Nanobody substitutions against a streptococcal DUF4298 protein

The target was a DUF4298 domain-containing protein from an unclassified Streptococcus.

Target sequence: METIEHIKQMEKTLNQGEKSLSQTLDNLEEIQQNLDHYQTLFAYYQSPEWFEHFALDEQGKLPVDLPRGVLSEDGIYNFLATYVSLADKLKEVSDKMSQKLDELRPKD

Starting nanobody, numbered sequentially rather than by an antibody scheme: QVQLVETGGGLVQPGGSLRLSCTASGFTGNIKFMTWYRQAPGKQRELVAVIHTLFDATNYTDSVRGRFTISRDNTKNMVYLQMNSLKPEDTAVYYCNVDRSESWGQGTQVTVSS

All structures and outcomes described here were computed, and none was tested experimentally.

1. The first variant was p.Phe55Leu/p.Asn59Gln/p.Asp99Leu. In CDR2, Phe55 lay against target Gln46, while Asn59 hydrogen-bonded to the backbone of target Gln46 and Ser47 and touched Pro48 and Phe51. In CDR3, Asp99 met target Glu73. With these substitutions, the predicted verdict was severe impairment, and the starting design remained the template. The complex could not be modelled reliably, so no single substitution could be blamed.

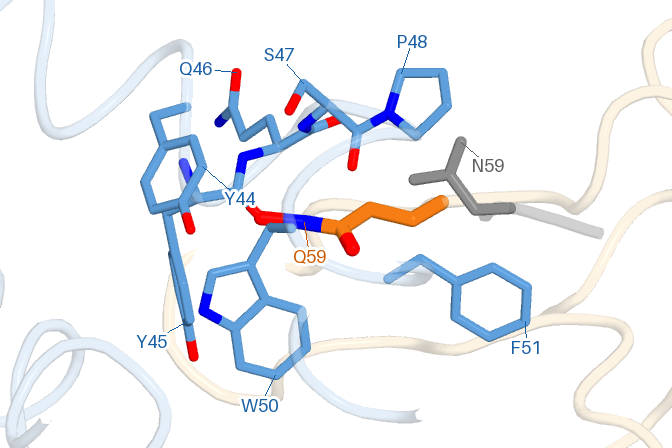
The p.Asn59Gln site near target Gln46, Ser47, Pro48 and Phe51, with the old side chain gray, the new one orange and target residues blue. In every panel, a dashed line is a polar contact in that particular model; the description keeps to bonds found in a majority of the models.

2. The substitution p.Phe33Lys replaced a CDR1 ring resting on target Trp50, Phe54 and Glu73. Once it was made, the modelled interaction was badly undermined. No dependable pose emerged. Burying a charged amine against the target's aromatic rings was probably too costly, even with a glutamate nearby.

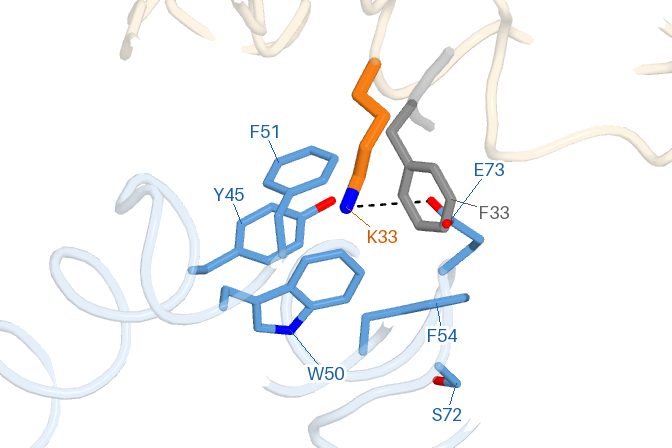
The p.Phe33Lys site with target Trp50, Phe54 and Glu73.

3. Next, p.Leu54Tyr changed a CDR2 residue that touched only target Leu80. It appeared beneficial to predicted binding and entered the template. The tyrosine spread across target Tyr77, Leu80, Ala81 and Val84, suggesting that a broad ring covered this hydrophobic helix face better than leucine.

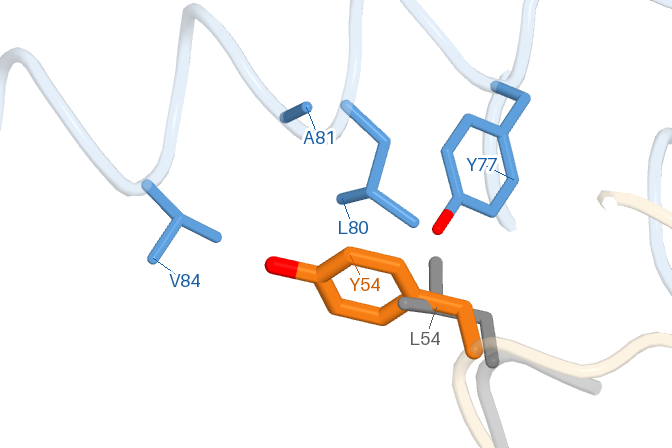
The p.Leu54Tyr site with target Tyr77, Leu80, Ala81 and Val84.

4. The pair p.Tyr54Arg/p.Asn59Tyr replaced that ring and the asparagine bonded to the target backbone at Gln46 and Ser47. Against the template, it was predicted to be far worse. Its position on the target was uncertain, and either a charge on the hydrophobic patch or extra bulk beside the backbone could have been responsible.

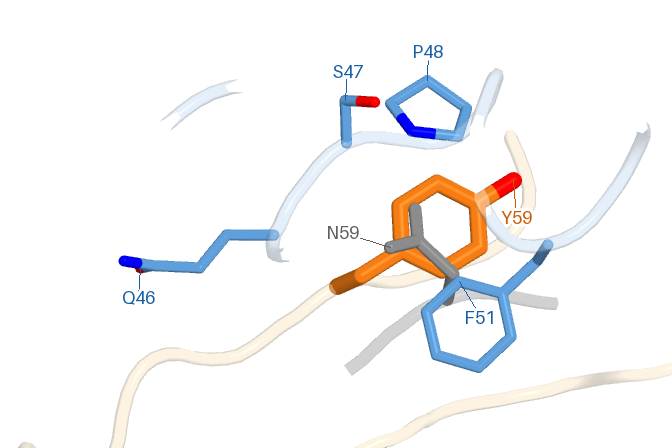
The p.Asn59Tyr site with target Gln46, Ser47, Pro48 and Phe51.

5. In p.Phe33Met/p.Tyr54Phe, the nanobody's contacts with target Trp50, Phe54 and Glu73 and with the Tyr77–Val84 patch changed together. The result was a predicted affinity gain, and both substitutions were carried forward. Met33 kept target Phe54 and Glu73 but left Trp50, while nanobody Phe54 retained the whole patch without a hydroxyl. Nanobody Lys32 also reached target Asp74, and Arg100 gained a salt bridge to target Glu58. Both new side chains suited nonpolar surroundings, but the credit could not be divided.

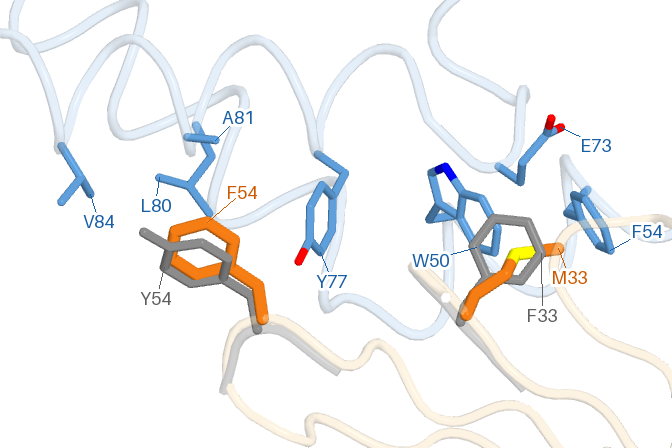
The p.Phe33Met/p.Tyr54Phe sites with target Trp50, Phe54, Glu73, Tyr77, Leu80, Ala81 and Val84.

6. The variant p.Ala57Tyr/p.Asp99Ala/p.Arg100Lys altered Ala57, beside target Gln46; Asp99, beside target Glu73; and Arg100, which lay on target Phe54 and formed salt bridges with Asp57 and Glu58. The computed verdict was heavy impairment. Tyr57 hydrogen-bonded to target Gln46, but Ala99 and Lys100 only grazed target Glu73. The loosened CDR3 may have contributed, although the bulk at 57 was also suspect.

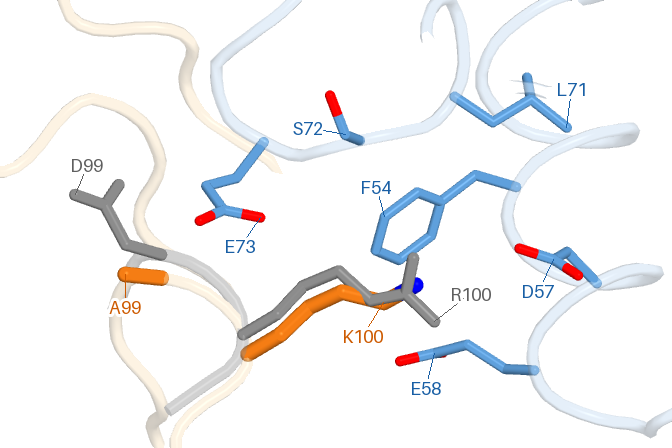
The p.Asp99Ala/p.Arg100Lys sites with target Phe54, Asp57, Glu58 and Glu73.

7. In p.Phe55Leu/p.Ala57Tyr/p.Arg100Asp, Ala57 and Arg100 started from those same contacts, while Phe55 now rested on target Leu80. Once these changes were made, the modelled interaction was greatly weakened. Leu55 kept target Leu80, and Tyr57 met target Tyr45 and Gln46. Asp100 stayed on target Phe54 but brought a negative charge close to Glu58, making repulsion one plausible cause.

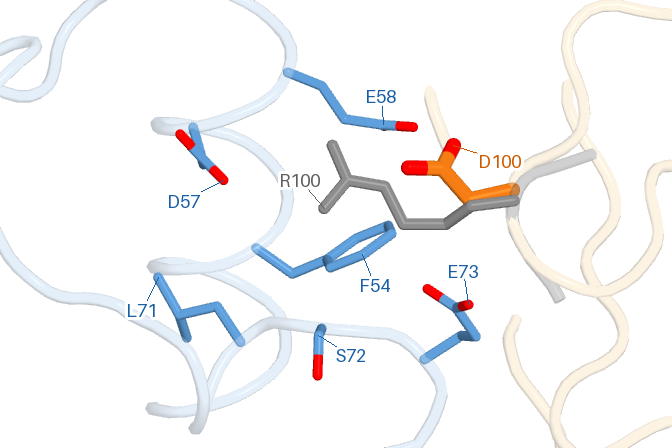
The p.Arg100Asp site with target Phe54, Asp57 and Glu58.

8. The substitution p.Asn30Val changed a CDR1 residue with no consistent target contact. It appeared inconsequential for predicted binding and was not retained. Val30 brushed target Tyr77, and nanobody Lys32 gained a hydrogen bond to target Asn78. These peripheral additions apparently counted for little.

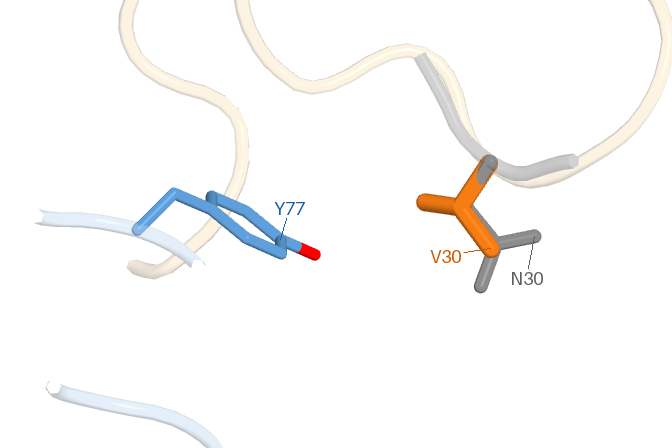
The p.Asn30Val site with target Tyr77.

9. With p.Phe54Gly, the nanobody exchanged its ring on target Tyr77, Leu80, Ala81 and Val84 for no side chain. Compared with the template, it was computed to be much worse. Glycine scarcely met target Tyr77 and Leu80, although nanobody Phe55 picked up target Phe42 and Gln46. The uncovered patch, and perhaps a more flexible loop, likely explained the cost.

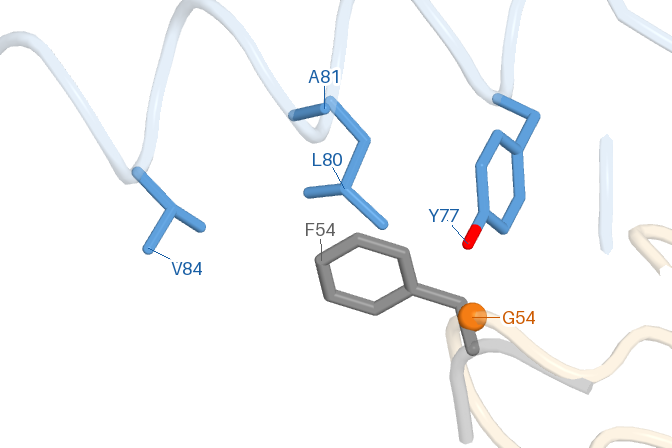
The p.Phe54Gly site with target Tyr77, Leu80, Ala81 and Val84.

10. The pair p.Asn59Tyr/p.Arg100Leu replaced the asparagine bonded to the backbone of target Gln46 and Ser47 and the arginine paired with target Asp57 and Glu58. A large affinity loss was predicted. Tyr59 lay along target Gln46, Ser47, Pro48 and Phe51 and bonded to the backbone of Tyr45, while nanobody His52 lost its own bond there. Leu100 touched target Phe54 and Glu73 without salt bridges. The rearranged hydrogen bonding may have mattered, but was not isolated.

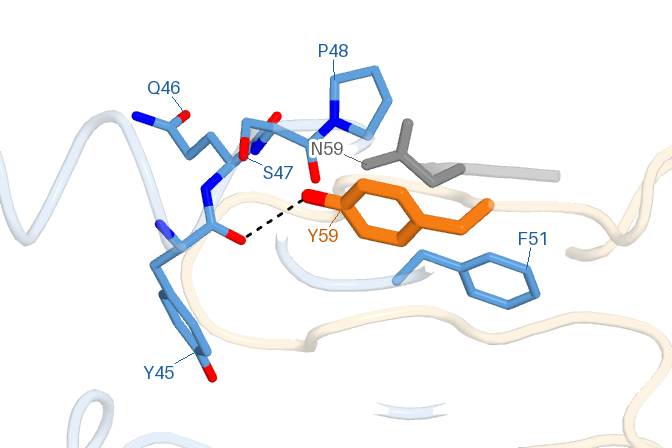
The p.Asn59Tyr site with target Tyr45, Gln46, Ser47, Pro48 and Phe51.

11. In p.Lys32Tyr/p.Phe54Leu, the outgoing lysine touched target Asp74 and Tyr77, and the outgoing ring covered the Tyr77–Val84 patch. The predicted verdict was marked impairment. Tyr32 kept the lysine's partners and added target Glu73. Leu54 met target Tyr45, Tyr77 and Leu80 but missed Ala81 and Val84, and framework Thr61 left target Phe51. Reduced coverage and the loss of a positive charge near acidic residues could both have contributed.

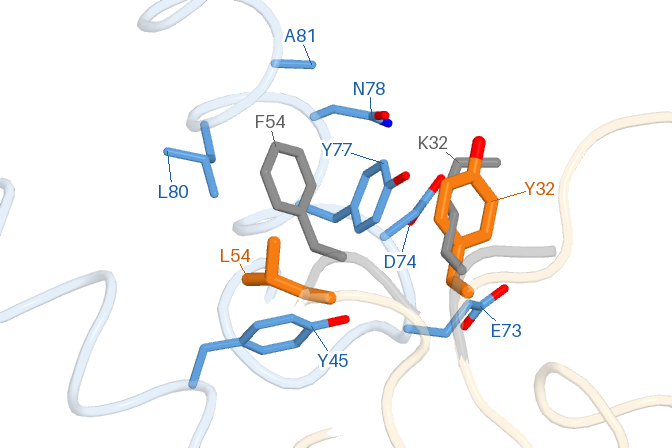
The p.Lys32Tyr/p.Phe54Leu sites with target Tyr45, Glu73, Asp74, Tyr77 and Leu80.

12. The substitution p.Phe54Trp enlarged the nanobody ring lying on target Tyr77, Leu80, Ala81 and Val84. Once it was made, the modelled interaction was undermined. Tryptophan touched the same residues, so the contacts did not explain the decline; the larger indole may simply have fitted less comfortably.

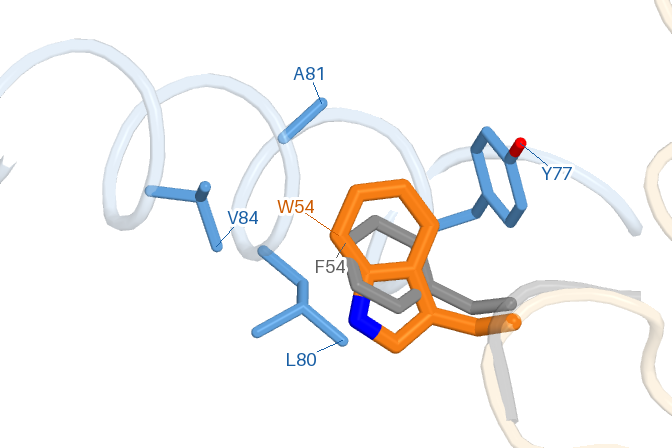
The p.Phe54Trp site with target Tyr77, Leu80, Ala81 and Val84.

13. Next, p.Phe54Val swapped the same ring on the Tyr77–Val84 patch for a short, branched side chain. It appeared detrimental to predicted binding, though less so than glycine. Valine held target Tyr77 and Leu80 but fell short of Ala81 and Val84, suggesting that reach mattered as well as hydrophobicity.

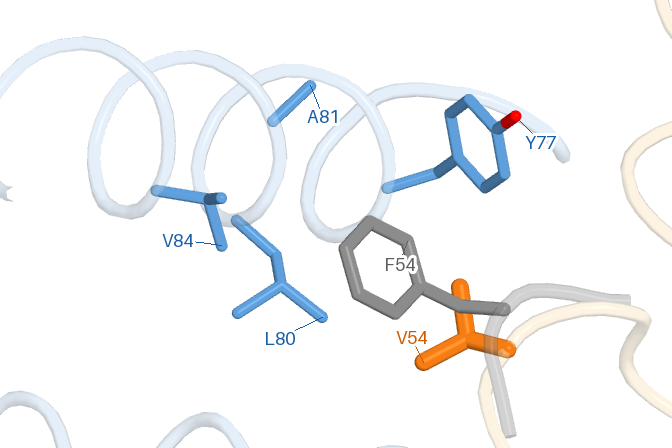
The p.Phe54Val site with target Tyr77, Leu80, Ala81 and Val84.

14. The substitution p.Arg100Asn changed the CDR3 residue that lay on target Phe54 and paired with Asp57 and Glu58. It was predicted to be about equivalent to the template, which kept its arginine. Asn100 still touched target Phe54 but had no salt bridges. Those bridges therefore seemed dispensable, perhaps because solvent competed for them, and their loss alone was unlikely to explain variants 6, 7 and 10.

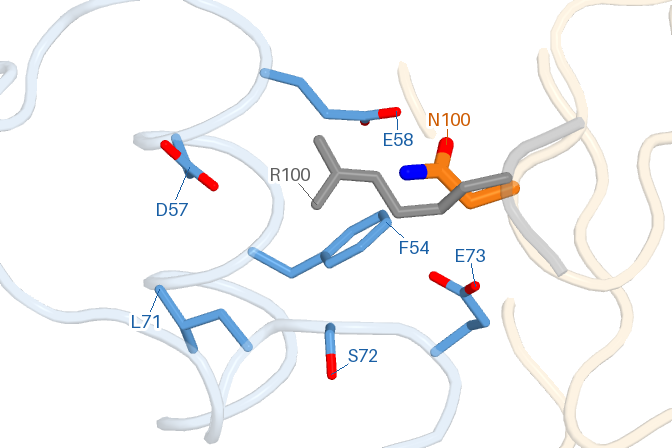
The p.Arg100Asn site with target Phe54, Asp57 and Glu58.

15. The pair p.Phe54Val/p.Asp99His changed the ring on the Tyr77–Val84 patch and the aspartate beside target Glu73. The prediction was a steep loss of affinity. Val54 again reached only target Tyr77 and Leu80, His99 stayed against target Glu73, and nanobody Lys32 bonded to target Asn78. Since valine alone had cost less, histidine probably added a penalty, for reasons the contacts did not reveal.

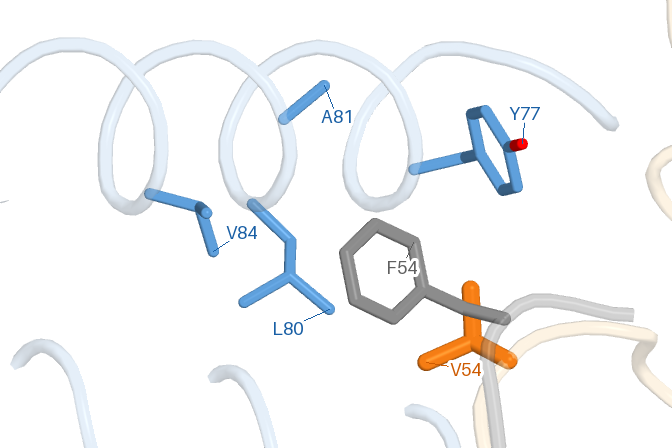
The p.Phe54Val site with target Tyr77, Leu80, Ala81 and Val84.

16. With p.Phe55Gln, a polar amide replaced the CDR2 ring on target Leu80. The computed verdict was severe impairment. Gln55 hydrogen-bonded to target Gln46 but left Leu80, and nanobody Phe54 lost target Ala81 and Val84. The ring at 55 thus seemed to help seat its neighbour, a role the hydrogen bond did not replace.

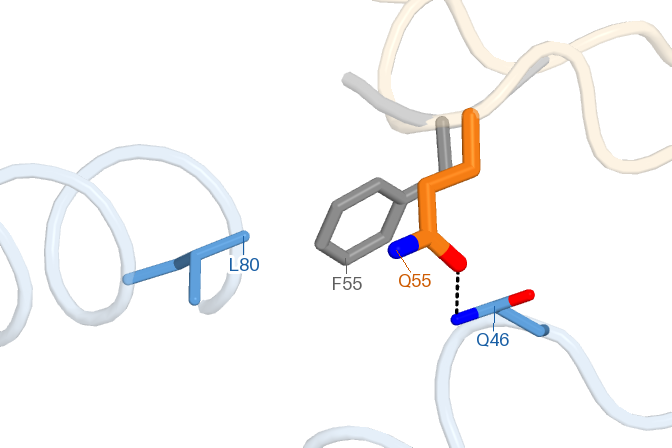
The p.Phe55Gln site with target Gln46 and Leu80.

17. The variant p.Phe54Ile/p.Asp99Asn/p.Arg100Tyr altered the residues facing the target's Tyr77–Val84 patch, its Glu73, and its Phe54, Asp57 and Glu58, respectively. With these in place, the modelled interaction was greatly undermined. Ile54 reached only target Tyr77 and Leu80, Asn99 skimmed target Glu73, and Tyr100 lay on target Phe54 and hydrogen-bonded to Glu58. Nanobody Lys32 gained a salt bridge to target Asp74. Incomplete coverage at 54 probably contributed, as with valine, but the CDR3 changes may have too.

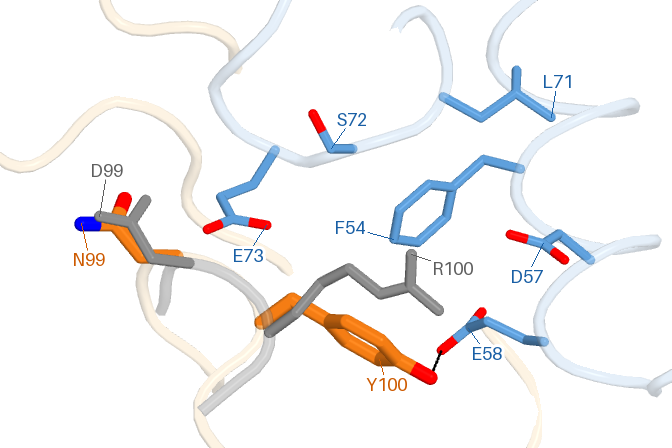
The p.Asp99Asn/p.Arg100Tyr sites with target Phe54, Asp57, Glu58 and Glu73.

18. In p.Thr53Val/p.Phe55Val, the outgoing CDR2 residues were a threonine grazing target Tyr77 and the ring on target Leu80. The pair appeared highly detrimental to predicted binding. Val53 made no lasting contact, Val55 moved to target Tyr45 and Gln46, and nanobody Arg100 lost its bridge to target Glu58. Leaving Leu80 echoed the glutamine variant, although Val53 could have shared the blame.

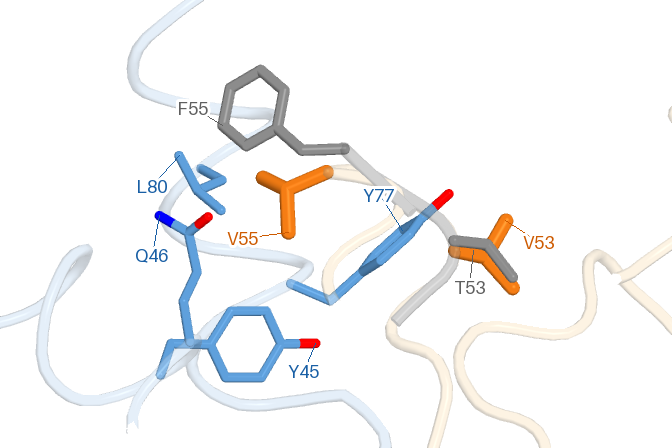
The p.Thr53Val/p.Phe55Val sites with target Tyr45, Gln46, Tyr77 and Leu80.

19. The variant p.Asn30Val/p.His52Leu/p.Asp99Asn changed Asn30, which had no stable partner; His52 in CDR2, which touched target Tyr45 and Trp50 and bonded to the Tyr45 backbone; and Asp99, beside target Glu73. It was predicted to be better than the template and replaced it. Val30 settled on target Tyr77, Leu52 kept both aromatic partners without the hydrogen bond, and Asn99 stayed against Glu73. Nanobody Lys32, Met33 and Leu47 gained target Asn78, Trp50 and Ala55, respectively, while Thr61 left target Phe51. Since Val30 alone had been neutral, the gain plausibly came from nonpolar packing at 52, relief of like-charge repulsion at 99, or the combination.

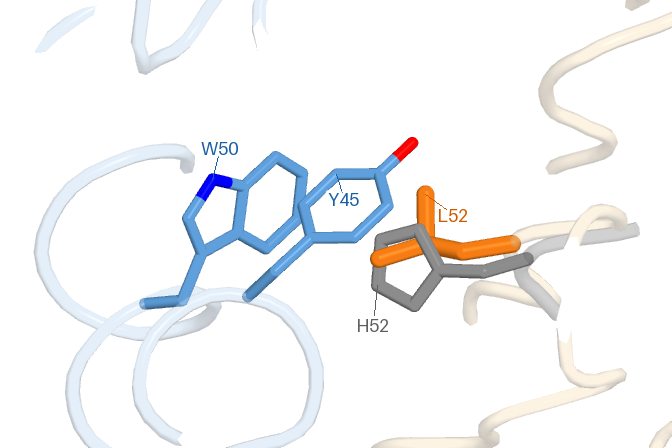
The p.His52Leu site with target Tyr45 and Trp50.

The best design overall was variant 19, predicted to bind far better than the start, with a confidently modelled interface. It carried p.Asn30Val/p.Phe33Met/p.His52Leu/p.Leu54Phe/p.Asp99Asn.

Final sequence: QVQLVETGGGLVQPGGSLRLSCTASGFTGVIKMMTWYRQAPGKQRELVAVILTFFDATNYTDSVRGRFTISRDNTKNMVYLQMNSLKPEDTAVYYCNVNRSESWGQGTQVTVSS

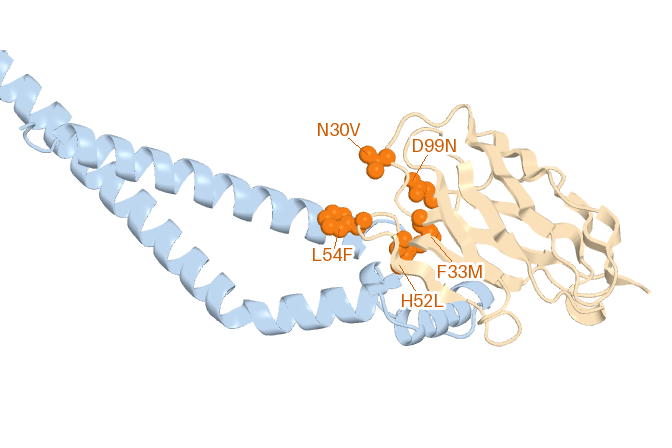
The final complex, with the target pale blue, the nanobody pale orange and side chains that differ from the start shown as orange spheres.

The predictions favored nonpolar coverage of two target surfaces. On the Tyr77–Val84 helix face, nanobody position 54 did best with phenylalanine or tyrosine, supported by Phe55 on target Leu80. Smaller residues or tryptophan at 54, and glutamine at 55, were disfavored. The target's aromatic cluster of Tyr45, Trp50, Phe51 and Phe54 was covered by nanobody Met33, Leu52 and the unvaried Leu47 and Val50, and lysine at 33 was poorly tolerated.

Around these surfaces, the favored design kept a small Ala57, Asn59 bonded to the target backbone, Lys32 by target Asp74 and Asn78, and framework Tyr37 bonded to target Glu58. It also placed a neutral Asn99 beside target Glu73. None of these was tested alone, although every variant that enlarged 57 or 59 fared badly. Position 100 accepted arginine or asparagine, whereas a negative charge near target Glu58 looked best avoided. Extra hydrogen bonds and salt bridges did not rescue predicted binding in variants that had given up hydrophobic coverage.